# Shaping a nanobody against a carboxymuconolactone decarboxylase-like protein

Our target was a bacterial carboxymuconolactone decarboxylase-like domain-containing protein: MDDLHEIFTVFKKDFPEIYQGHEALGKKIHEEGGPLPEKVRWLVKLAVSGACRHALALETHIVKARKAGATEAEIKHTLLLIIQTAGFPTFMEAYSTYKRMT

We began with this nanobody: EVQLVESGGGVVQPGGSLRLSCAASGFTIREYFLYWYRQAAGIERELIASIYFSGRTKYVDSVKGRFTISRDNSENTMYLQMNSLRAEDTGLYYCAALDADPSDFGDYTIYWGQGTLVTVSS

This is the structural model for those sequences.
């Protein structure tokens, strides 16, 4: 498996009912889980994906945050918040990813 | 309306080259994961090349060193440069665009082109 999209396709084929449940859960969390506006949800998710060192998820969450109206300053501030919880090297990896997208 | 249109397919001899294009309308390709797939007769569609939001690329081993995926954001077009073509490269070539990382399950859409035929024959 050379790509996260490809392994996800294999997952859907191997476990179709689990996939359907996971998709439904994700939709409910996003649409019904609480009052956070879309911009805030994507800023939180990009901080989580950056802190967890999931580089492809981070790229997606930055794009989604921009589409939801997040400014570059808001994205950078969100990334800075990684430093004291997950460490400076983890922040630098996330920031490097961000800078490649500017 | 989101649309992907492939072009550049044709008949070529082994060892030859082709450049495929995937023109996008209705969205900005820079903000999508972009893929090339191919489908040989009687086989499932196979991912062969990827380009991510950051410009990172990945290739399946069978095309590494011979194929190059690229994009031109000003033309809103993705390309596949295919060099040193072999008979086993024959098939329908599809472009695809994904607006979410699959790791965020339940929150993505994939758009497909219609395909362009590549025939490598002696």
């Amino acid at each position: 498996m050379d790509d996260l999209h490809e392994i996800f396709t294999v997952f859907k084929k191997d476990f179709p009912e689990i996939y359907q449940g996971h998709e439904a859960l994700g939709k409910k969390i996003h649409e019904e889980g609480g009052p956070l506006p879309e911009k805030v949800r994507w800023l939180v998710k990009l901080a989580v994906s950056g802190a967890c060192r999931h580089a492809l998820a981070l790229e997606t969450h930055i794009v989604k945050a921009r589409k939801a109206g997040a400014t570059e300053a808001e994205i950078k501030h969100t990334l800075l918040l990684i430093i004291q919880t997950a460490g400076f090297p983890t922040f630098m990896e996330a920031y490097s990813t961000y800078k490649r997208m500017t | 309306e989101v649309q992907l249109v492939e072009s550049g397919g044709g008949v070529v001899q082994p060892g030859g080259s082709l450049r495929l294009s995937c023109a996008a309308s209705g969205f900005t390709i820079r903000e999508y994961f972009l893929y090339w797939y191919r489908q040989a007769a009687g086989i499932e569609r196979e991912l062969i090349a990827s380009i991510y939001f950051s410009g990172r690329t990945k290739y399946v081993d069978s095309v590494k060193g011979r194929f190059t995926i690229s994009r031109d954001n000003s033309e809103n077009t993705m390309y596949l440069q295919m060099n040193s073509l072999r008979a086993e490269d024959t098939g329908l070539y599809y472009c695809a665009a994904l607006d979410a990382d699959p790791s965020d399950f339940g929150d993505y859409t994939i758009y497909w082109g219609q395909g362009t035929l590549v025939t490598v024959s002696s």

The site was mostly helical. The binder's CDR2 loop met the target's acidic Asp3 and Glu59 and hydrophobic Leu56 and Val63, while CDR3 reached toward target Phe8, His22 and Lys45. Numbering runs sequentially along each chain, without an antibody scheme.

Every structure and binding outcome here came from computation, not measurement. Each design was compared with the parent sequence, meaning the best one so far.

## 1. Phe53→Trp

We start in CDR2, where Phe53 lay against target Glu59, Thr60, Val63 and Met101. The prediction for tryptophan here: unfavorable. No reliable pose emerged, so we can only suspect that the larger ring crowded this patch.

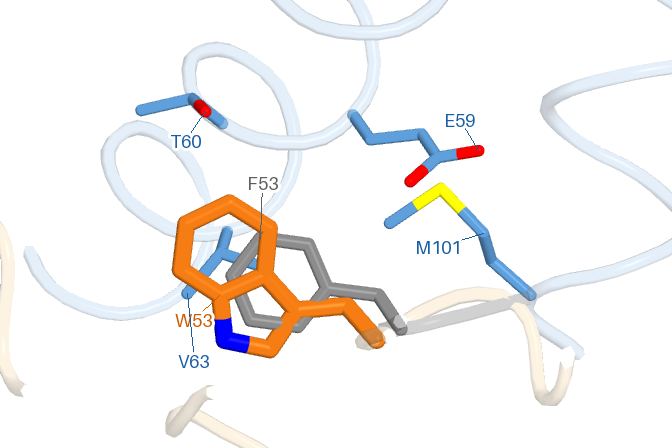
Phe53→Trp, with the old side chain gray, the new one orange, and target Glu59, Thr60, Val63 and Met101 blue. Here and below, any dashes link polar atoms that lie close in one sampled model; the text follows the consensus of the predictions, so the two can differ.

## 2. Tyr52→Leu

Next door, Tyr52 hydrogen-bonded to target Asp3 and rested on Leu56. In silico, the leucine variant's affinity declined relative to the parent sequence. Its placement was uncertain, but losing the hydroxyl and ring plausibly weakened both contacts.

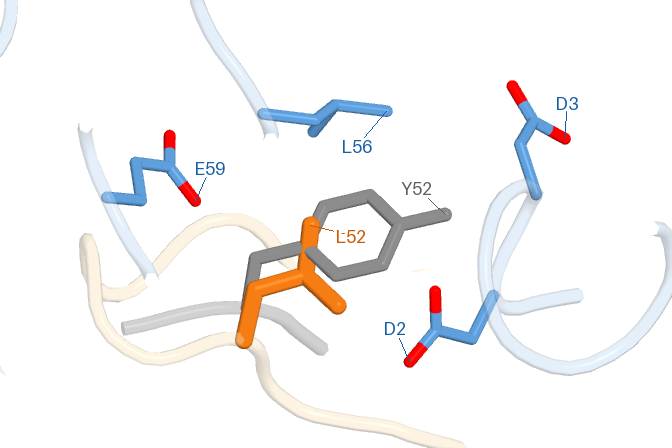
Tyr52→Leu beside target Asp2, Asp3, Leu56 and Glu59.

## 3. Asp101→Ser

In CDR3, Asp101 touched target Leu56 and Thr60 and hydrogen-bonded to the Ala57 backbone. With serine, predicted binding was worse. There was no dependable pose to inspect, though serine may have been too short to hold the loop in place.

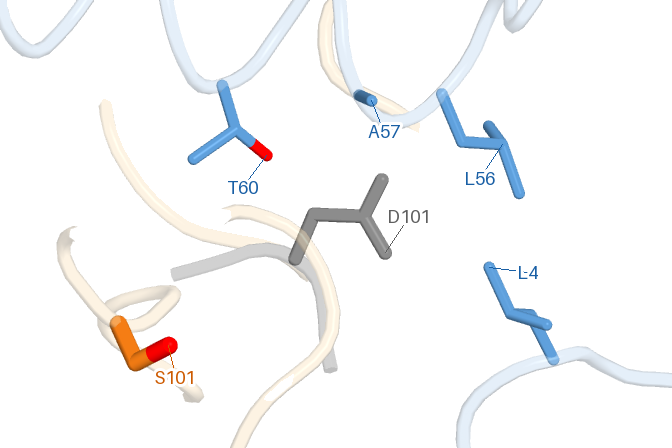
Asp101→Ser, laid onto the earlier pose, near target Leu4, Leu56, Ala57 and Thr60.

## 4. Phe105→Tyr

Further along CDR3, Phe105 leaned on target His22. The tyrosine variant brought no predicted gain or loss, so the parent sequence stayed. The new ring met target Gly26, Lys27 and His30 and hydrogen-bonded to Glu31. Meanwhile binder Tyr108 lost its bond to target Lys12, perhaps cancelling any benefit.

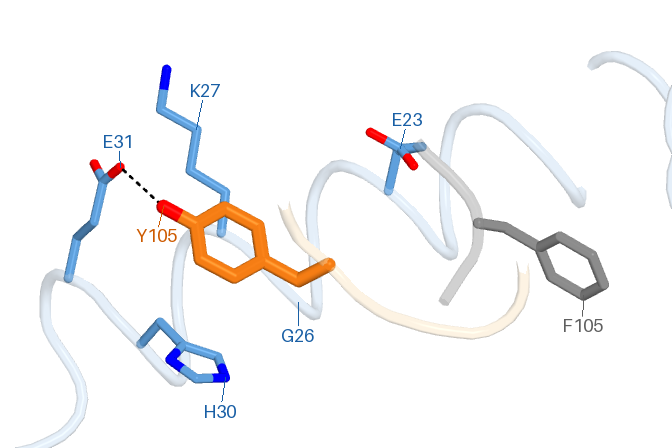
Phe105→Tyr, with the old binder laid onto the new pose, near target Gly26, Lys27, His30 and Glu31.

## 5. Ser50→Asp

Ser50, in CDR2, hydrogen-bonded to target Asp3. With aspartate, the binder was expected to hold the target less avidly. No pose was trustworthy, but repulsion between neighboring carboxylates seemed a likely cause.

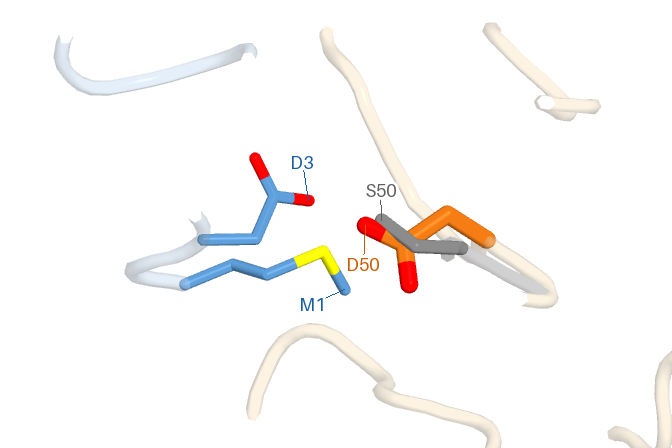
Ser50→Asp beside target Met1 and Asp3.

## 6. Ser54→Ala and Gly106→Trp

Ser54 in CDR2 hydrogen-bonded to target Glu59, while Gly106 in CDR3 only grazed target Glu23. The computed verdict on the pair: strongly favorable. This design became the parent sequence.

Ala54 still touched Glu59, without the hydrogen bonds. Trp106 spread across target Glu23, Gly26, Lys27 and His30, hydrogen-bonding to the histidine. A helical glycine leaves room for a broad ring, which could explain the gain, although neither replacement was tested alone. Elsewhere, binder Phe33 picked up target Leu4 and binder Tyr35 bonded to target Asp3, while binder Asp101 lost its bonds to target Ala57 and Thr60.

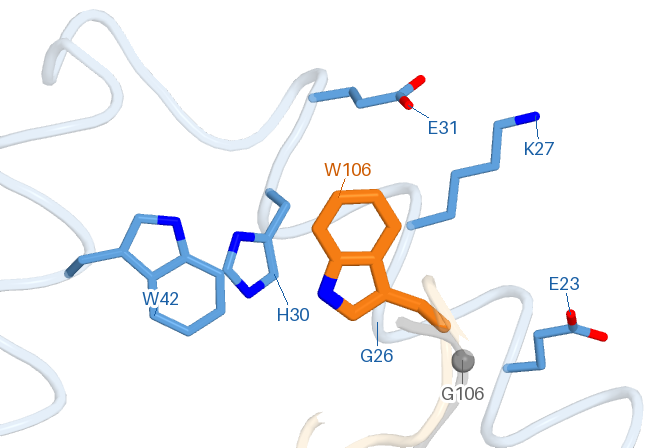
Gly106→Trp with target Glu23, Gly26, Lys27, His30, Glu31 and Trp42.

## 7. Asp107→Gln

Asp107, in CDR3, formed a salt bridge with target Lys64. The glutamine variant's modelled affinity improved over the parent sequence, and it was carried forward.

Gln107 found no lasting partner, but its neighbors shifted: Phe105 gained target Glu23, and Trp106 traded Glu23 for Glu31. An exposed salt bridge is often worth little in water, and releasing this one may have let the loop settle.

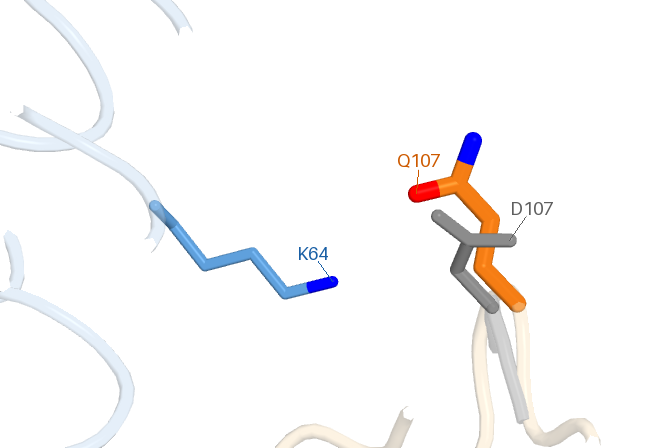
Asp107→Gln beside target Lys64.

## 8. Asp101→Ser

By now, binder Asp101 touched target Trp42, formed a salt bridge with Lys45 and hydrogen-bonded to His61. Under the serine replacement, computed binding was far worse. Ser101 kept the His61 bond and touched target Thr60, but lost Trp42 and Lys45. That suggested the carboxylate's reach and charge mattered, consistent with serine's earlier setback.

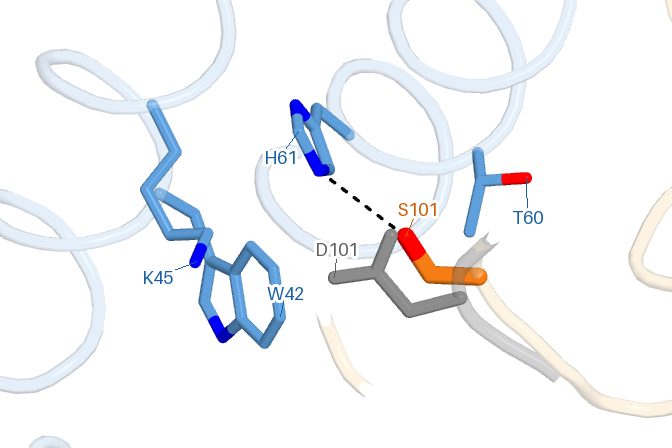
Asp101→Ser among target Trp42, Lys45, Thr60 and His61.

## 9. Pro102→Phe and Phe105→His

In CDR3, Pro102 nestled among target Leu4, Leu56, Ala57 and Thr60, and Phe105 among target Phe8, Phe11, Tyr19, His22 and Glu23. This design was one to drop, predicted to bind far worse.

Phe102 lay on target Leu4, His5 and Phe8, away from Leu56, and His105 retained only Phe8 and His22. Both hydrophobic patches seemed disturbed, and we cannot divide the blame.

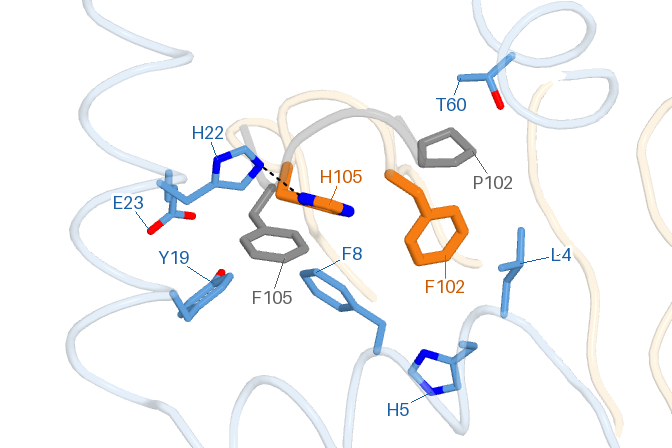
Pro102→Phe and Phe105→His near target Leu4, His5, Phe8, Tyr19, His22 and Thr60.

## 10. Phe53→Ile

Back in CDR2, Phe53 still covered target Glu59, Thr60, Val63 and Met101. With isoleucine, the binder was predicted to bind more avidly, giving us a new parent sequence.

Ile53 kept Val63 and the backbone hydrogen bond to Glu59, and binder Ala100 gained a backbone bond to target Thr60, though some contacts with target Asp2 and His5 lapsed. Given the tryptophan result, less bulk here may have let CDR3 approach Thr60.

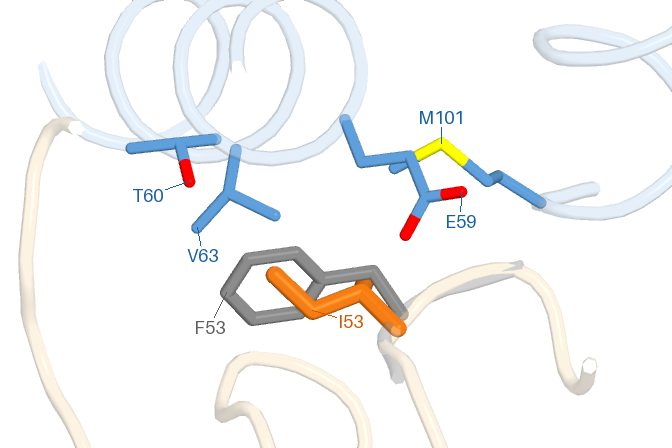
Phe53→Ile beside target Glu59, Thr60, Val63 and Met101.

## 11. Ile53→Arg and Phe105→Ser

Binder Ile53 sat on target Glu59 and Val63, and binder Phe105 on target Phe8, Phe11, Tyr19 and His22. The predicted effect of the pair: essentially none, and neither was kept.

Arg53 left Val63 and hydrogen-bonded to target Thr60, while Ser105 left the target's phenylalanines and hydrogen-bonded to His22. Polar contacts may have repaid lost packing, or one replacement may have masked the other.

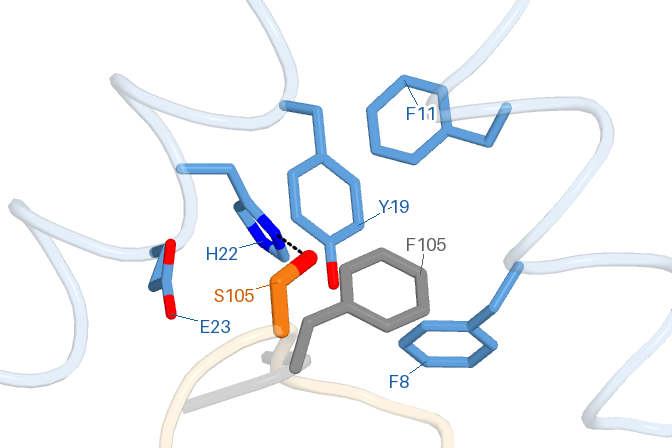
Phe105→Ser among target Phe8, Phe11, Tyr19, His22 and Glu23.

## 12. Ile110→Leu

Near the end of CDR3, Ile110 touched target His5. In silico, the leucine variant's affinity fell below that of the parent sequence. Leu110 also touched His5, and contacts elsewhere were both gained and lost, leaving no clear explanation.

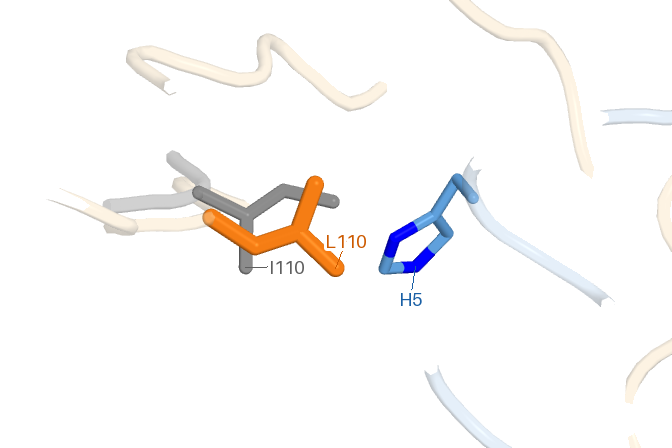
Ile110→Leu beside target His5.

## 13. Phe33→Tyr and Ser103→Trp

Phe33 in CDR1 rested on target Leu4 and Leu56, while Ser103 in CDR3 brushed target His22, Lys45, Ala57 and His61. Under these replacements, modelled binding was much worse.

Tyr33 kept Leu4 and hydrogen-bonded to target Thr60 and the Leu56 backbone. Trp103 met Ala57 and made a backbone bond to His22. Burying a hydroxyl or accommodating tryptophan may have cost more than those bonds returned.

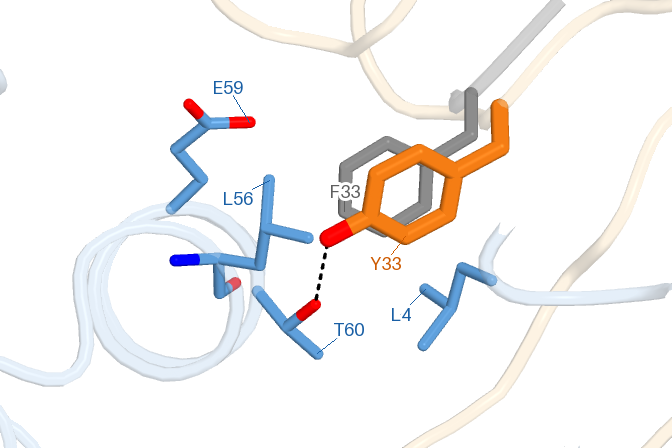
Phe33→Tyr near target Leu4, Leu56, Glu59 and Thr60.

## 14. Pro102→Asp and Ser103→Gly

Binder Pro102 occupied the target's Leu4, Leu56, Ala57 and Thr60 patch, with Ser103 lightly engaged beside it. This variant was dropped, with weaker predicted binding. Asp102 merely skimmed Thr60, and Gly103 Ala57. A charge on a hydrophobic patch, a looser loop, or both could have been responsible.

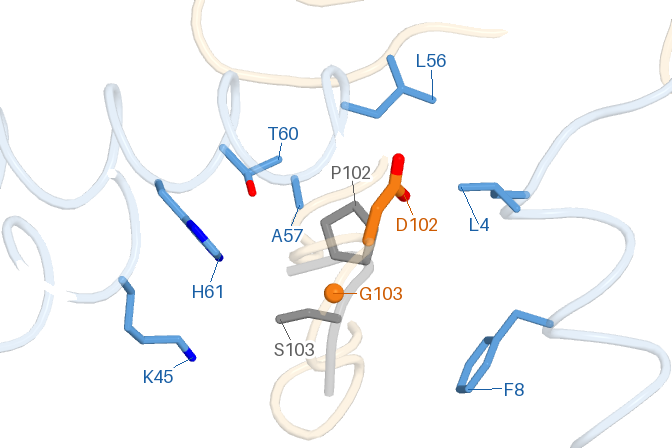
Pro102→Asp and Ser103→Gly near target Leu4, Leu56, Ala57, Thr60 and His61.

## 15. Tyr108→Asp

Tyr108, in CDR3, lay against target His5 and Phe8 and hydrogen-bonded to the histidine. With aspartate, the binder was expected to bind far less avidly. Asp108 kept Phe8 and gained a salt bridge to target Lys12 and a hydrogen bond to Tyr19. These apparently could not replace the tyrosine's hold on His5.

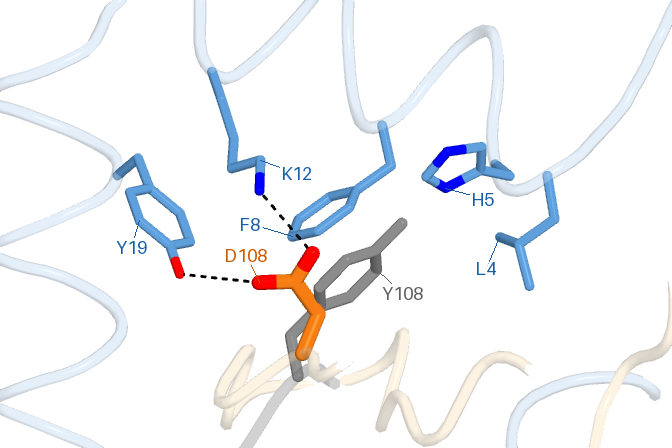
Tyr108→Asp among target Leu4, His5, Phe8, Lys12 and Tyr19.

## 16. Ser103→Pro

Recall that binder Ser103 made only glancing contacts, including target Ala57 and His61. The forecast for proline: unfavorable. Pro103 also touched little, while binder Phe33 and Leu98 lost target Leu4, and binder Ala100 lost its bond to target Thr60. Proline's constrained backbone probably distorted the loop.

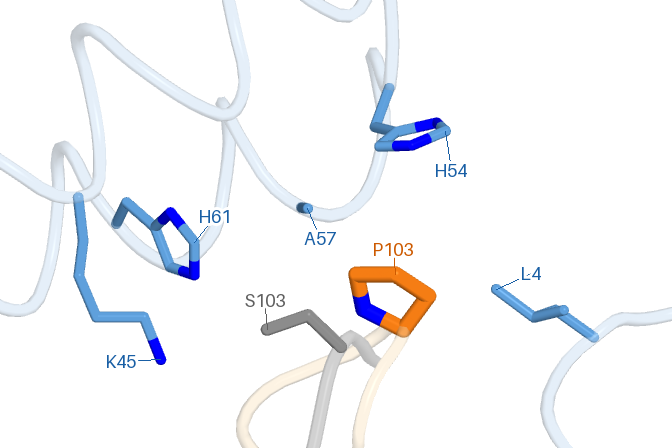
Ser103→Pro near target Leu4, Lys45, His54, Ala57 and His61.

## 17. Tyr32→Phe

In CDR1, Tyr32 scarcely reached target Lys67. The phenylalanine variant's computed affinity was on par with the parent sequence, which was retained. Phe32 made no persistent contact, so the hydroxyl had presumably contributed little.

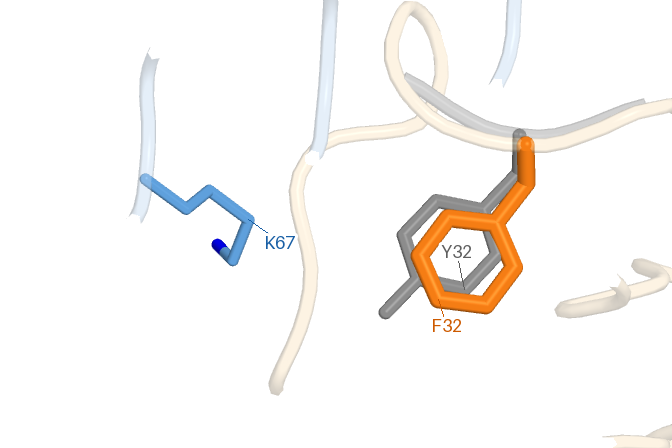
Tyr32→Phe beside target Lys67.

## 18. Ser103→Lys

Binder Ser103 lay just within reach of target His22, Lys45, Ala57 and His61. With lysine, predicted binding was far worse. Lys103 found no stable partner, binder Phe33 and Leu98 lost target Leu4, and binder Ser50 lost its bond to target Asp3. A long, positive side chain near Lys45 may have displaced the loop.

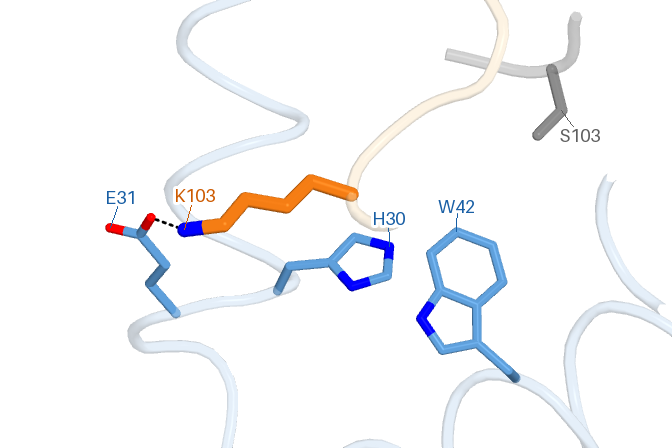
Ser103→Lys, with the old binder laid onto the new pose, near target His30, Glu31 and Trp42.

## What the predictions favored

The best was design 10, which carried Phe53→Ile, Ser54→Ala, Gly106→Trp and Asp107→Gln. Its interface was confidently modelled, and it was predicted to bind far better than the start.

Here is its sequence: EVQLVESGGGVVQPGGSLRLSCAASGFTIREYFLYWYRQAAGIERELIASIYIAGRTKYVDSVKGRFTISRDNSENTMYLQMNSLRAEDTGLYYCAALDADPSDFWQYTIYWGQGTLVTVSS

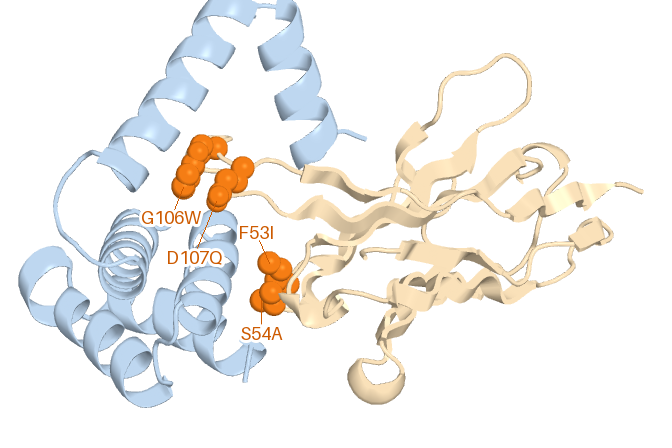
The final complex, with the target pale blue, the binder pale orange and the replaced side chains as orange spheres.

So what did this target want? In the binder's CDR3, the predictions favored aspartate at 101 for target Lys45 and His61, and tyrosine at 108 for target His5 and Phe8. Paired replacements also pointed to proline at 102 between the target's leucines and tryptophan at 106 over target Gly26. Glutamine was preferred to aspartate at 107, and isoleucine to leucine at 110. Binder Phe105 filled an aromatic patch but seemed more negotiable.

In CDR2, they favored the hydroxyls of Ser50 and Tyr52 facing target Asp3, and a moderately sized hydrophobic residue at 53 against target Glu59 and Val63.

They argued against an acid beside target Asp3, tryptophan at binder position 53, and disturbing binder Ser103, where every design with a replacement fared worse despite serine's faint contacts. Across these predictions, a new hydrogen bond or salt bridge was no guarantee of a gain when existing packing was lost.